# Nanobody design against a YdhG-like domain-containing protein

Target, YdhG-like domain-containing protein: MTVVDDYISEFPEQTQSIMQQMRTIIHQEAPGVKEKISYGMPTFFTNGNLVHFAGYKKHIGFYPAPSAISQFEDQLKEYKYAKGSVQFPLNQPIPYDLIRKMVQFRVKESDL

Starting nanobody, numbered sequentially along the chain: EVQLVESGGGLVQAGGSLRLSCVASGIHYDFDFNAWYRQPPGNERDWVATIMFGDAEYADSVKGRFTVSRDNAKNTLYLQMNSLEPEDTATYYCWDIIKEIWGQGTLVTVSS

A model of the two together, with the target as the first chain:
């Protein structure tokens, strides 16, 4: 059982399911990516940090770095977002295809 | 180049309170993705709290006693520390998660 497993286990079932699917997408798109807890949240890294996510009572926070937010801004306009983060409300469908594209972009930008 | 400057440290009796501030040099800094760390004498830096776009996370050792907040009008990050204990003695650092920039630190000493 990993530290990321421990983190996810503290949340309601719906939130756990969402986070496990996001985690799966990250591993699919970034083969060899490693996991840790940084800043109190799941962090996915290679030579440097790639993406983070965190669970909250009413949303998931996704932190794909400022470059990914900027690249995909047109598709993020319906969400609350900032320079390096976006919130996905738990009472709406999670945009897994968009998350996948943002992870793919970060992998290509990070050179390994 | 952005510099983060912490202030508000000092000597306080156990059970007391302090409010730390972190201010950035320059006029366009956003405190959207920041953390507080502390370094007890002779030890490594330990994570204390994170704020990301209005959401906060805390280390177990400070939950219920410390509160991180941001004042957008003043462009200042705060750490409110209540019910301080000698174990809270450390140099406290403000950290930019995205730019990976540390402040210079402010010393907090809690006497019994």
């Amino acid at each position: 059982m990993t530290v990321v497993d421990d983190y996810i286990s503290e949340f309601p079932e719906q939130t756990q399911s969402i986070m496990q699917q996001m985690r799966t997408i990250i591993h699919q798109e970034a083969p060899g990516v490693k996991e840790k807890i940084s800043y109190g949240m799941p962090t996915f890294f290679t030579n440097g940090n790639l993406v983070h996510f965190a669970g909250y009572k009413k949303h998931i926070g996704f932190y794909p770095a400022p470059s990914a937010i900027s690249q995909f801004e047109d598709q993020l306009k319906e969400y609350k977002y900032a320079k390096g983060s976006v919130q996905f409300p738990l009472n709406q469908p999670i945009p897994y295809d968009l998350i996948r594209k943002m992870v793919q972009f970060r992998v290509k930008e990070s050179d390994l | 180049e952005v510099q983060l400057v912490e202030s508000g440290g000092g000597l306080v009796q156990a059970g007391g309170s302090l409010r730390l501030s972190c201010v950035a040099s320059g006029i366009h800094y956003d405190f959207d993705f920041n953390a507080w760390y502390r370094q007890p004498p002779g030890n490594e830096r330990d994570w204390v709290a994170t704020i990301m776009f209005g959401d906060a996370e805390y280390a177990d050792s400070v939950k219920g006693r410390f509160t991180v907040s941001r004042d957008n009008a003043k462009n200042t990050l705060y750490l409110q520390m209540n019910s301080l204990e000698p174990e809270d003695t450390a140099t406290y650092y403000c950290w930019d998660i995205i730019k990976e920039i540390w402040g210079q630190g402010t010393l907090v000493t809690v006497s019994s």

Every structure and binding outcome here was computed rather than measured.

## CDR1 and CDR2

With T50L in CDR2, the complex was predicted to be more loosely bound than with the starting design, the initial reference. Neither had a reliable pose, so contacts could not explain the difference.

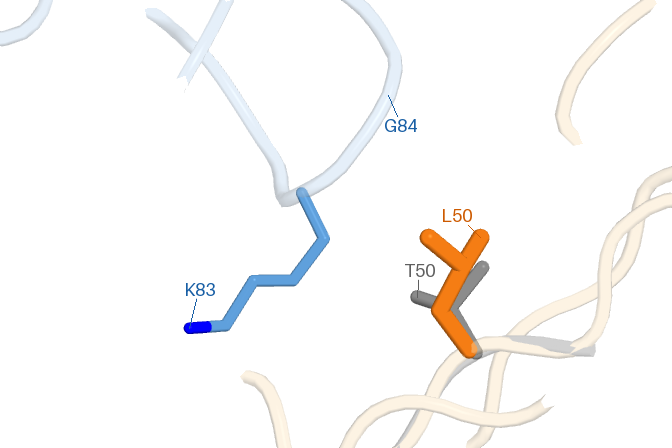
T50L near target Lys83 and Gly84, with the old binder overlaid on the new pose, the old side chain gray, the new one orange and target residues blue. Only one of the repeated predictions is pictured each time, with dashes for its possible hydrogen bonds; the description keeps to bonds found in a majority of the models.

A candidate combining F33Y in CDR1 with M52A in CDR2 was expected to come out behind the reference. Its placement was also uncertain, and the mutations' effects could not be separated.

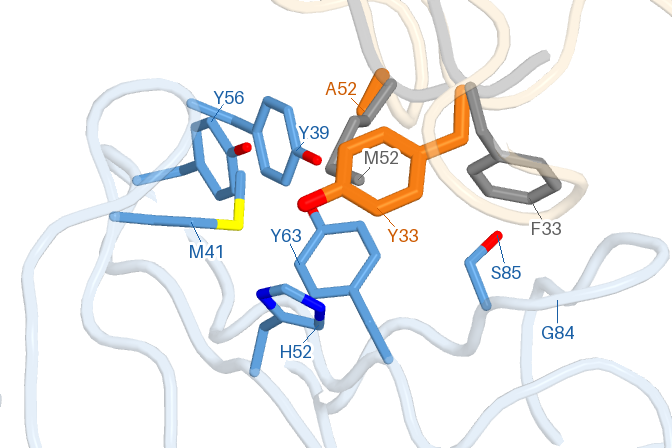
F33Y and M52A with target Tyr39, Met41, His52 and Tyr63.

Computationally, the binder carrying F33L bound favorably compared with the reference. A credible pose emerged, with Leu33 against the target's Tyr63 and Gly84. Leucine may have fitted where a rigid aromatic ring could not. This candidate became the reference.

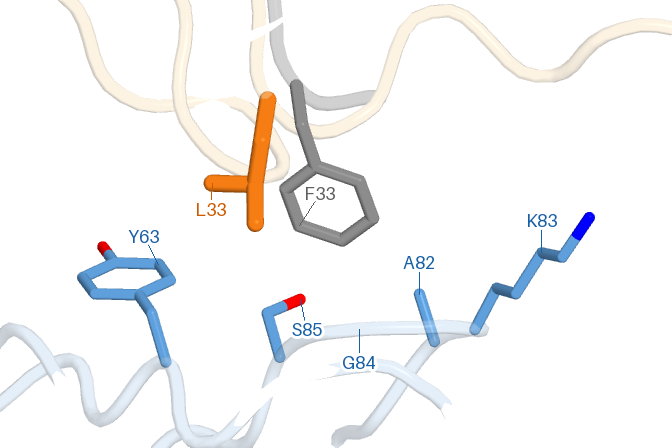
F33L with target Tyr63, Gly84 and Ser85.

With D32N in CDR1, the modelled complex seemed more loosely bound. Asp32 had only grazed the target's Lys83, yet its neutral counterpart left no dependable pose. Lost attraction to the lysine was a possible cause.

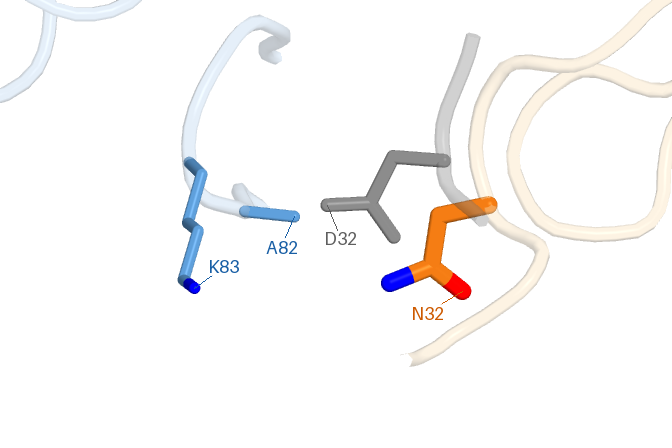
D32N with target Ala82 and Lys83.

## CDR2, CDR3 and their neighbors

The pair F53D and I97A was predicted to fall behind the reference. Phe53 in CDR2 had rested on the target's Ala82 and Ser85, and Ile97 in CDR3 on its Tyr39. Both mutations removed hydrophobic surface, and either could have caused the pose to become uncertain.

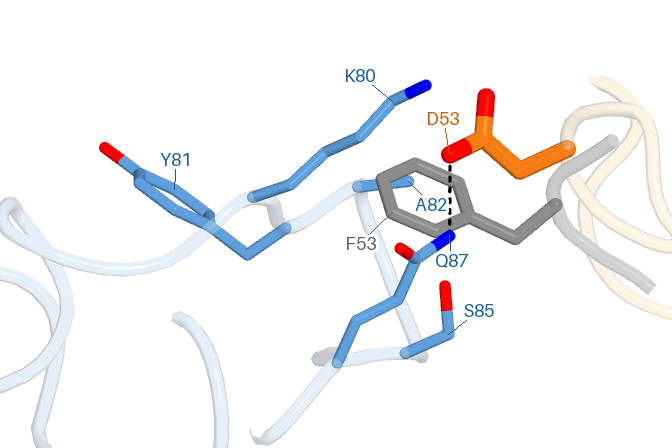
F53D with target Lys80, Ala82 and Ser85.

Computationally, the candidate carrying A35F and D55G bound less well than the reference. Ala35 in CDR1 had brushed the target's Tyr39, while Asp55 in CDR2 lay against its Tyr56 and hydrogen-bonded to its His59. No reliable pose remained, perhaps because of added bulk, the missing hydrogen bond, or both.

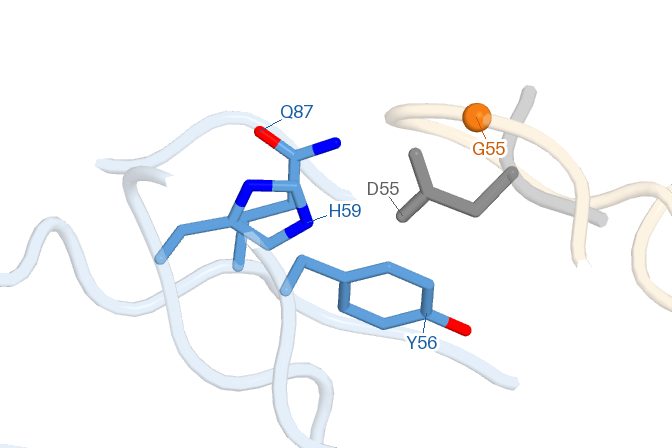
D55G with target Tyr56, His59 and Gln87.

With M52Y and E57N in CDR2, the predicted complex seemed about as tightly bound as the reference, which was retained. Met52 had packed against the target's Met41 and Tyr63. Tyr52 kept Tyr63, traded Met41 for Ser85 and Gln87, and hydrogen-bonded to Ser85 and the Val86 backbone. Binder position 57 stayed in marginal contact. Binder Asp32 gained hydrogen bonds while Leu33, Thr50 and Phe53 lost some packing, so the changes may have cancelled.

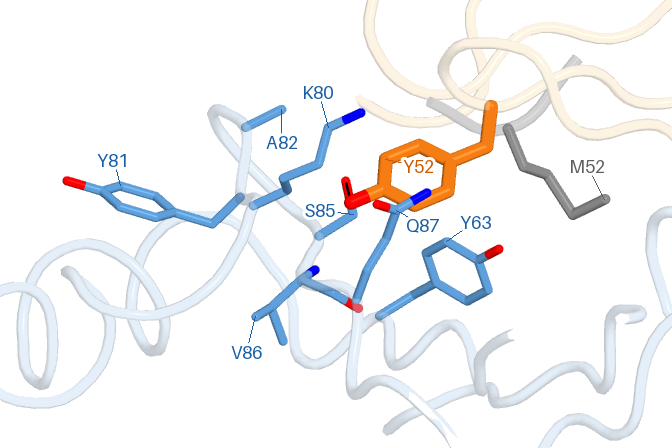
M52Y with target Tyr63, Ser85, Val86 and Gln87.

L33V was expected to trail the reference. Leu33 had reached the target's Tyr63 and Gly84, whereas valine gave no settled pose. Being shorter and branched close to the backbone, it probably could not span that gap.

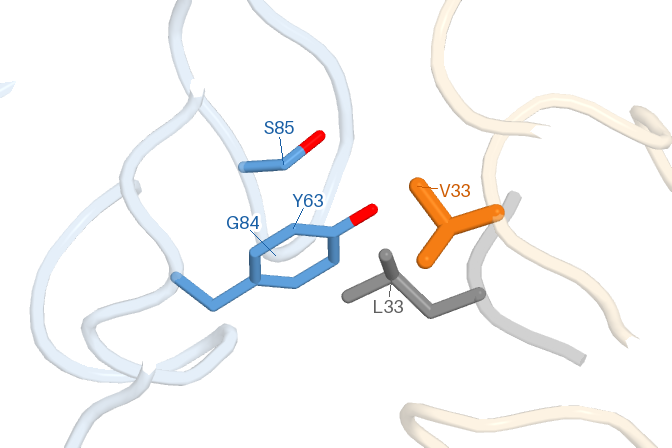
L33V with target Tyr63, Gly84 and Ser85.

T50L, now on the Leu33 background, compared unfavorably with the reference in predicted binding. Thr50 had packed against the target's Tyr39 and hydrogen-bonded to its backbone. Leucine, larger and lacking a hydroxyl, left the pose uncertain, suggesting that this spot suited a small polar residue.

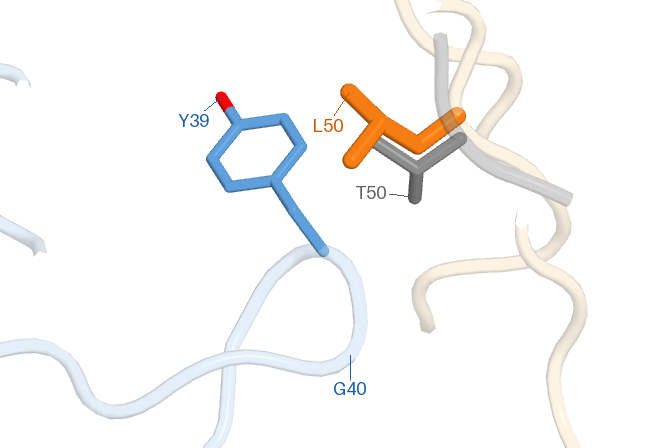
T50L with target Tyr39 and Gly40.

With G54D in CDR2 and I97E in CDR3, the modelled complex seemed far more tightly bound. Gly54 had made no consistent contact, and Asp54 only grazed the target's Gln87. Ile97 had simply leaned on target Tyr39, but Glu97 hydrogen-bonded to Tyr39, Asn49 and His52 while packing against Tyr39 and Tyr63. Binder Asp32 also gained bonds to the target's Gly84 and Ser85 backbone.

A carboxylate plausibly suited the hydrogen-bond donors around binder position 97, although neither mutation was tried alone. Both were carried into the new reference.

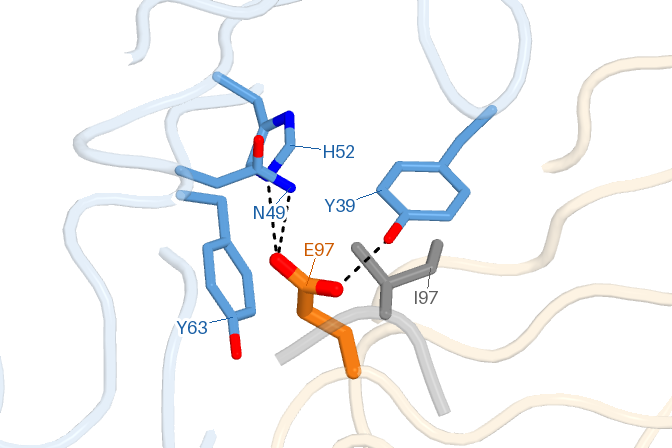
I97E with target Tyr39, Asn49, His52 and Tyr63.

## Around the target's Lys80 to Gln87 stretch

D32N was predicted to finish far behind this reference. Asp32 had hydrogen-bonded to the target's Ser85 and to the backbone of Gly84 and Ser85, whereas Asn32 shifted to Lys83 and its backbone. Binder Leu33 lost target Tyr63, Met52 lost Gly61, and Glu97 lost its bond to Tyr39. Replacing an accepting oxygen with a donating amide group probably upset the fit to the loop, and with it the wider interface.

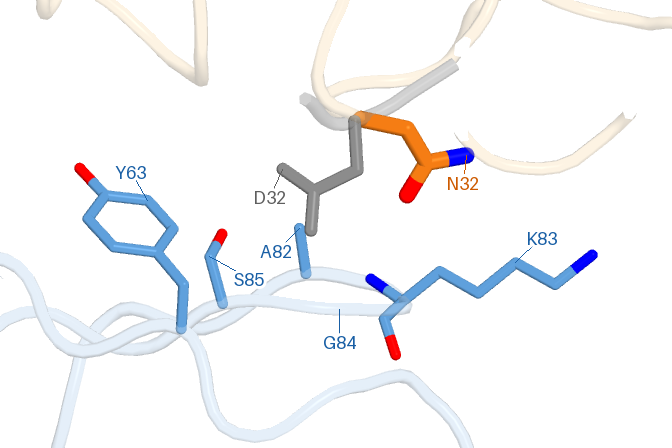
D32N with target Lys83, Gly84 and Ser85.

Computationally, the binder carrying F53M and W95Y bound less well than the reference. Met53 kept Phe53's contacts with the target's Lys80, Tyr81, Ala82 and Gln87, adding Ser85 and Val86. In CDR3, Tyr95 still packed against target Tyr39 but lacked Trp95's hydrogen bond to it. Broader contact therefore did not ensure a better prediction, though neither mutation could be singled out.

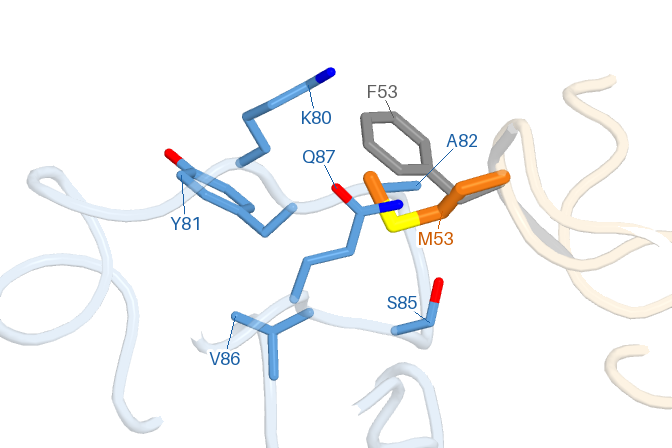
F53M with target Lys80, Tyr81, Ala82, Ser85, Val86 and Gln87.

With D32T, the predicted complex seemed much more loosely bound. Asp32's bonds to the target's Gly84 and Ser85 gave way to an unresolved pose. A short, neutral hydroxyl side chain apparently could not replace the carboxylate.

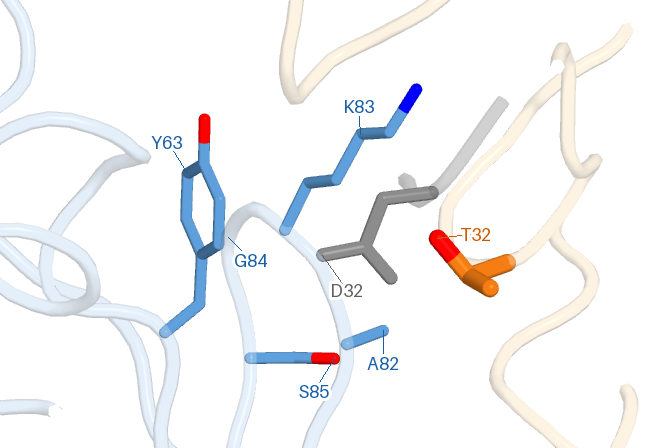
D32T with target Lys83, Gly84 and Ser85.

## The target's Tyr39 to Met41 loop and nearby rings

E57L was expected to come out far ahead of the reference. Glu57 had touched and hydrogen-bonded to the target's Tyr56. Leu57 gave up that bond but packed across Gly40, Met41 and Tyr56, a largely nonpolar patch that probably favored a hydrocarbon side chain over a charge. Binder framework residue Tyr37 also met target Tyr39, and Asp54 bonded to Gln87, while Phe53 lost Tyr81. This candidate became the reference.

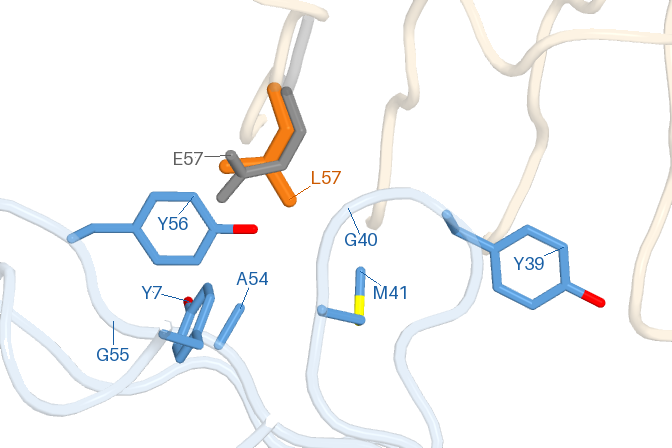
E57L with target Gly40, Met41 and Tyr56.

On this background, L33V compared very unfavorably with the reference in computed binding. Leu33 had sat among the target's Tyr39, His52 and Tyr63, and valine again left no trustworthy pose. Hydrophobicity without leucine's reach seemed insufficient.

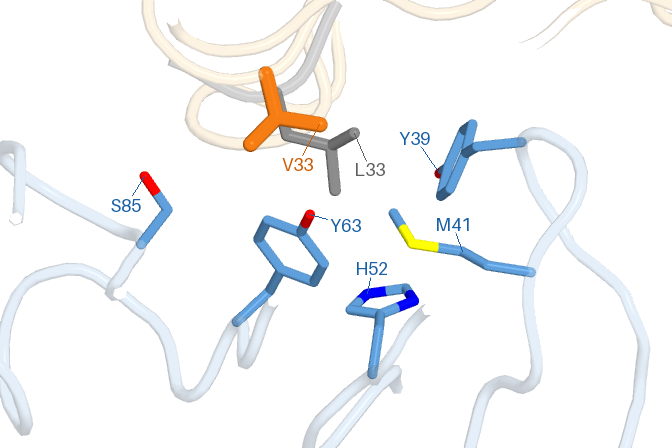
L33V with target Tyr39, His52 and Tyr63.

## The target's Ala82 to Ser85 segment

With D32N, the modelled complex again seemed more loosely bound. Asp32 had bonded to the target's backbone from Lys83 through Ser85, and to the Ser85 side chain. Asn32 instead lay against target Pro66. Binder Asp30 gained a salt bridge to Lys83, but Leu33, Tyr37 and Met52 all lost packing, consistent with Asp32 holding the interface in register.

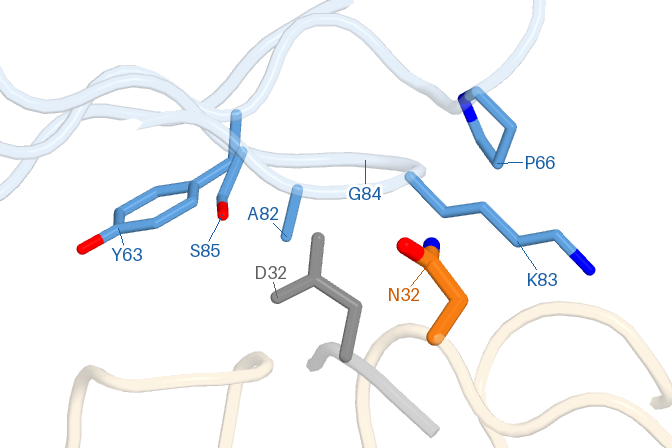
D32N with target Pro66, Lys83, Gly84 and Ser85.

D32S was predicted to fall far behind the reference. Ser32 only skimmed the target's Lys83 and Gly84, forming none of Asp32's hydrogen bonds. Binder Met52, Asp54 and Glu97 also lost contacts. As with asparagine and threonine, polarity without charge appeared inadequate.

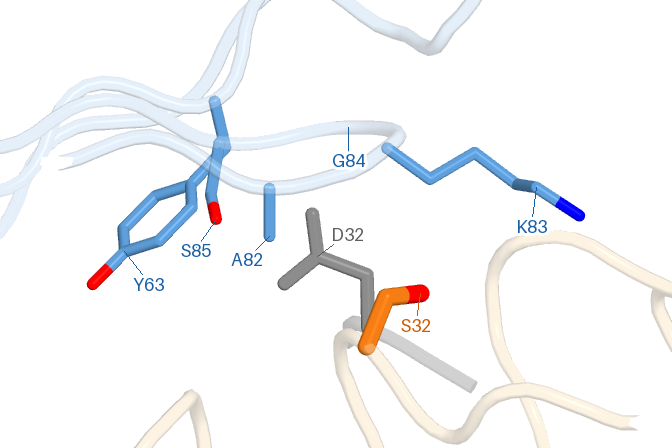
D32S with target Lys83, Gly84 and Ser85.

Computationally, the binder carrying F53G bound unfavorably compared with the reference. Phe53 had covered the target's Lys80, Ala82 and Gln87, while glycine hardly reached Ala82 and Ser85. Binder Asp32 traded its bonds with target Ser85 for one with Tyr63, suggesting that the ring both supplied packing and helped position CDR1.

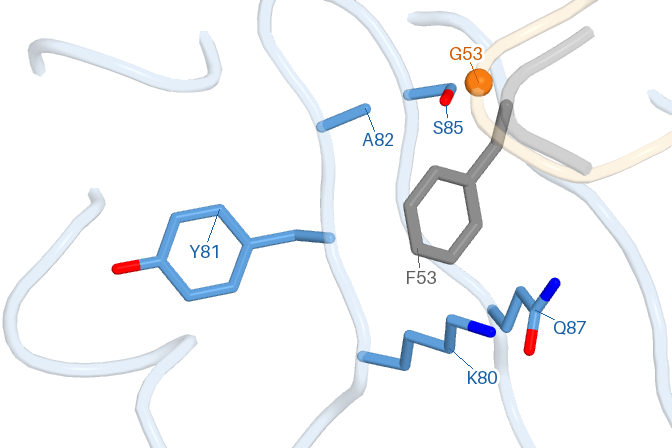
F53G with target Lys80, Ala82, Ser85 and Gln87.

With D30G in CDR1, the predicted complex seemed far more loosely bound. Asp30 had rested against the target's Lys83, and Gly30 made no lasting contact. Binder Tyr37, Met52 and Glu97 lost packing, although Asp54 gained a salt bridge to target Lys80. Asp30's modest contact hardly explained so large a drop, and lost charge or a more flexible loop may have contributed.

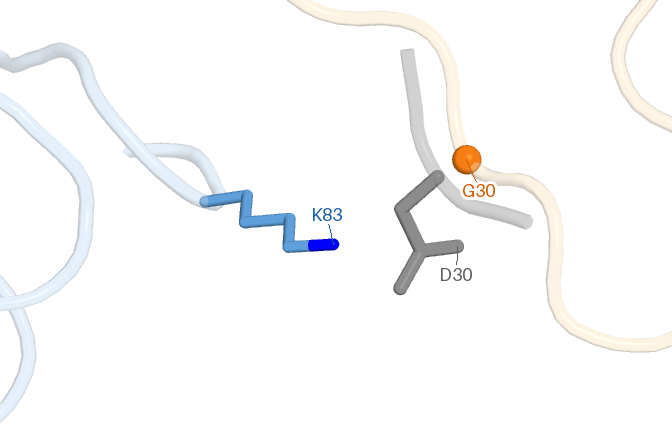
D30G with target Lys83.

## What the target wants from a binder

The best design carried F33L, G54D, I97E and E57L. It had a confidently modelled interface and was predicted to bind far better than the start.

Final sequence: EVQLVESGGGLVQAGGSLRLSCVASGIHYDFDLNAWYRQPPGNERDWVATIMFDDALYADSVKGRFTVSRDNAKNTLYLQMNSLEPEDTATYYCWDEIKEIWGQGTLVTVSS

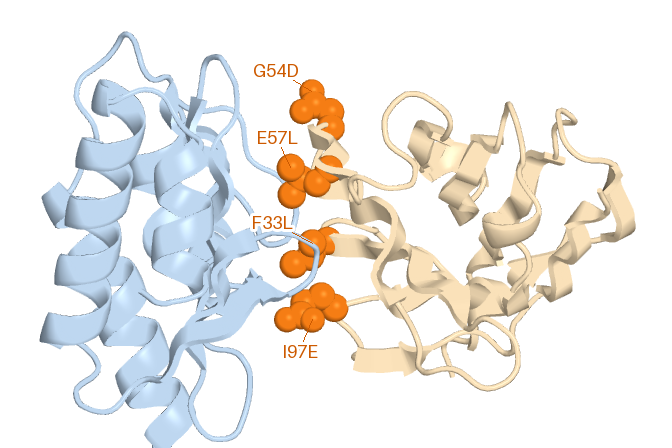
The final complex, with the target pale blue, the binder pale orange and side chains that differ from the start as orange spheres.

The predictions favored carboxylates facing the target's hydrogen-bond donors. Binder Asp32 gripped the backbone from Lys83 to Ser85, with Asp30 alongside against Lys83. Binder Glu97 engaged the target's Tyr39, Asn49 and His52, and Asp54 its Gln87, though these mutations were only assessed together.

They also favored hydrophobic side chains of suitable size: binder Leu33 among the target's Tyr39, His52 and Tyr63, Leu57 over its Gly40, Met41 and Tyr56, and Phe53 against its Lys80, Ala82 and Gln87. Target Tyr39 was a hub, hydrogen-bonded by binder Thr50 and Trp95 and flanked by framework Tyr37 and Trp47. Evidence for binder Met52, Asp55 and Trp95 was less direct, since each changed only alongside another mutation.

In the binder, the predictions argued against neutral replacements for Asp32, valine or phenylalanine at 33, leucine at 50, glycine at 30 or 53, and a return to glutamate at 57.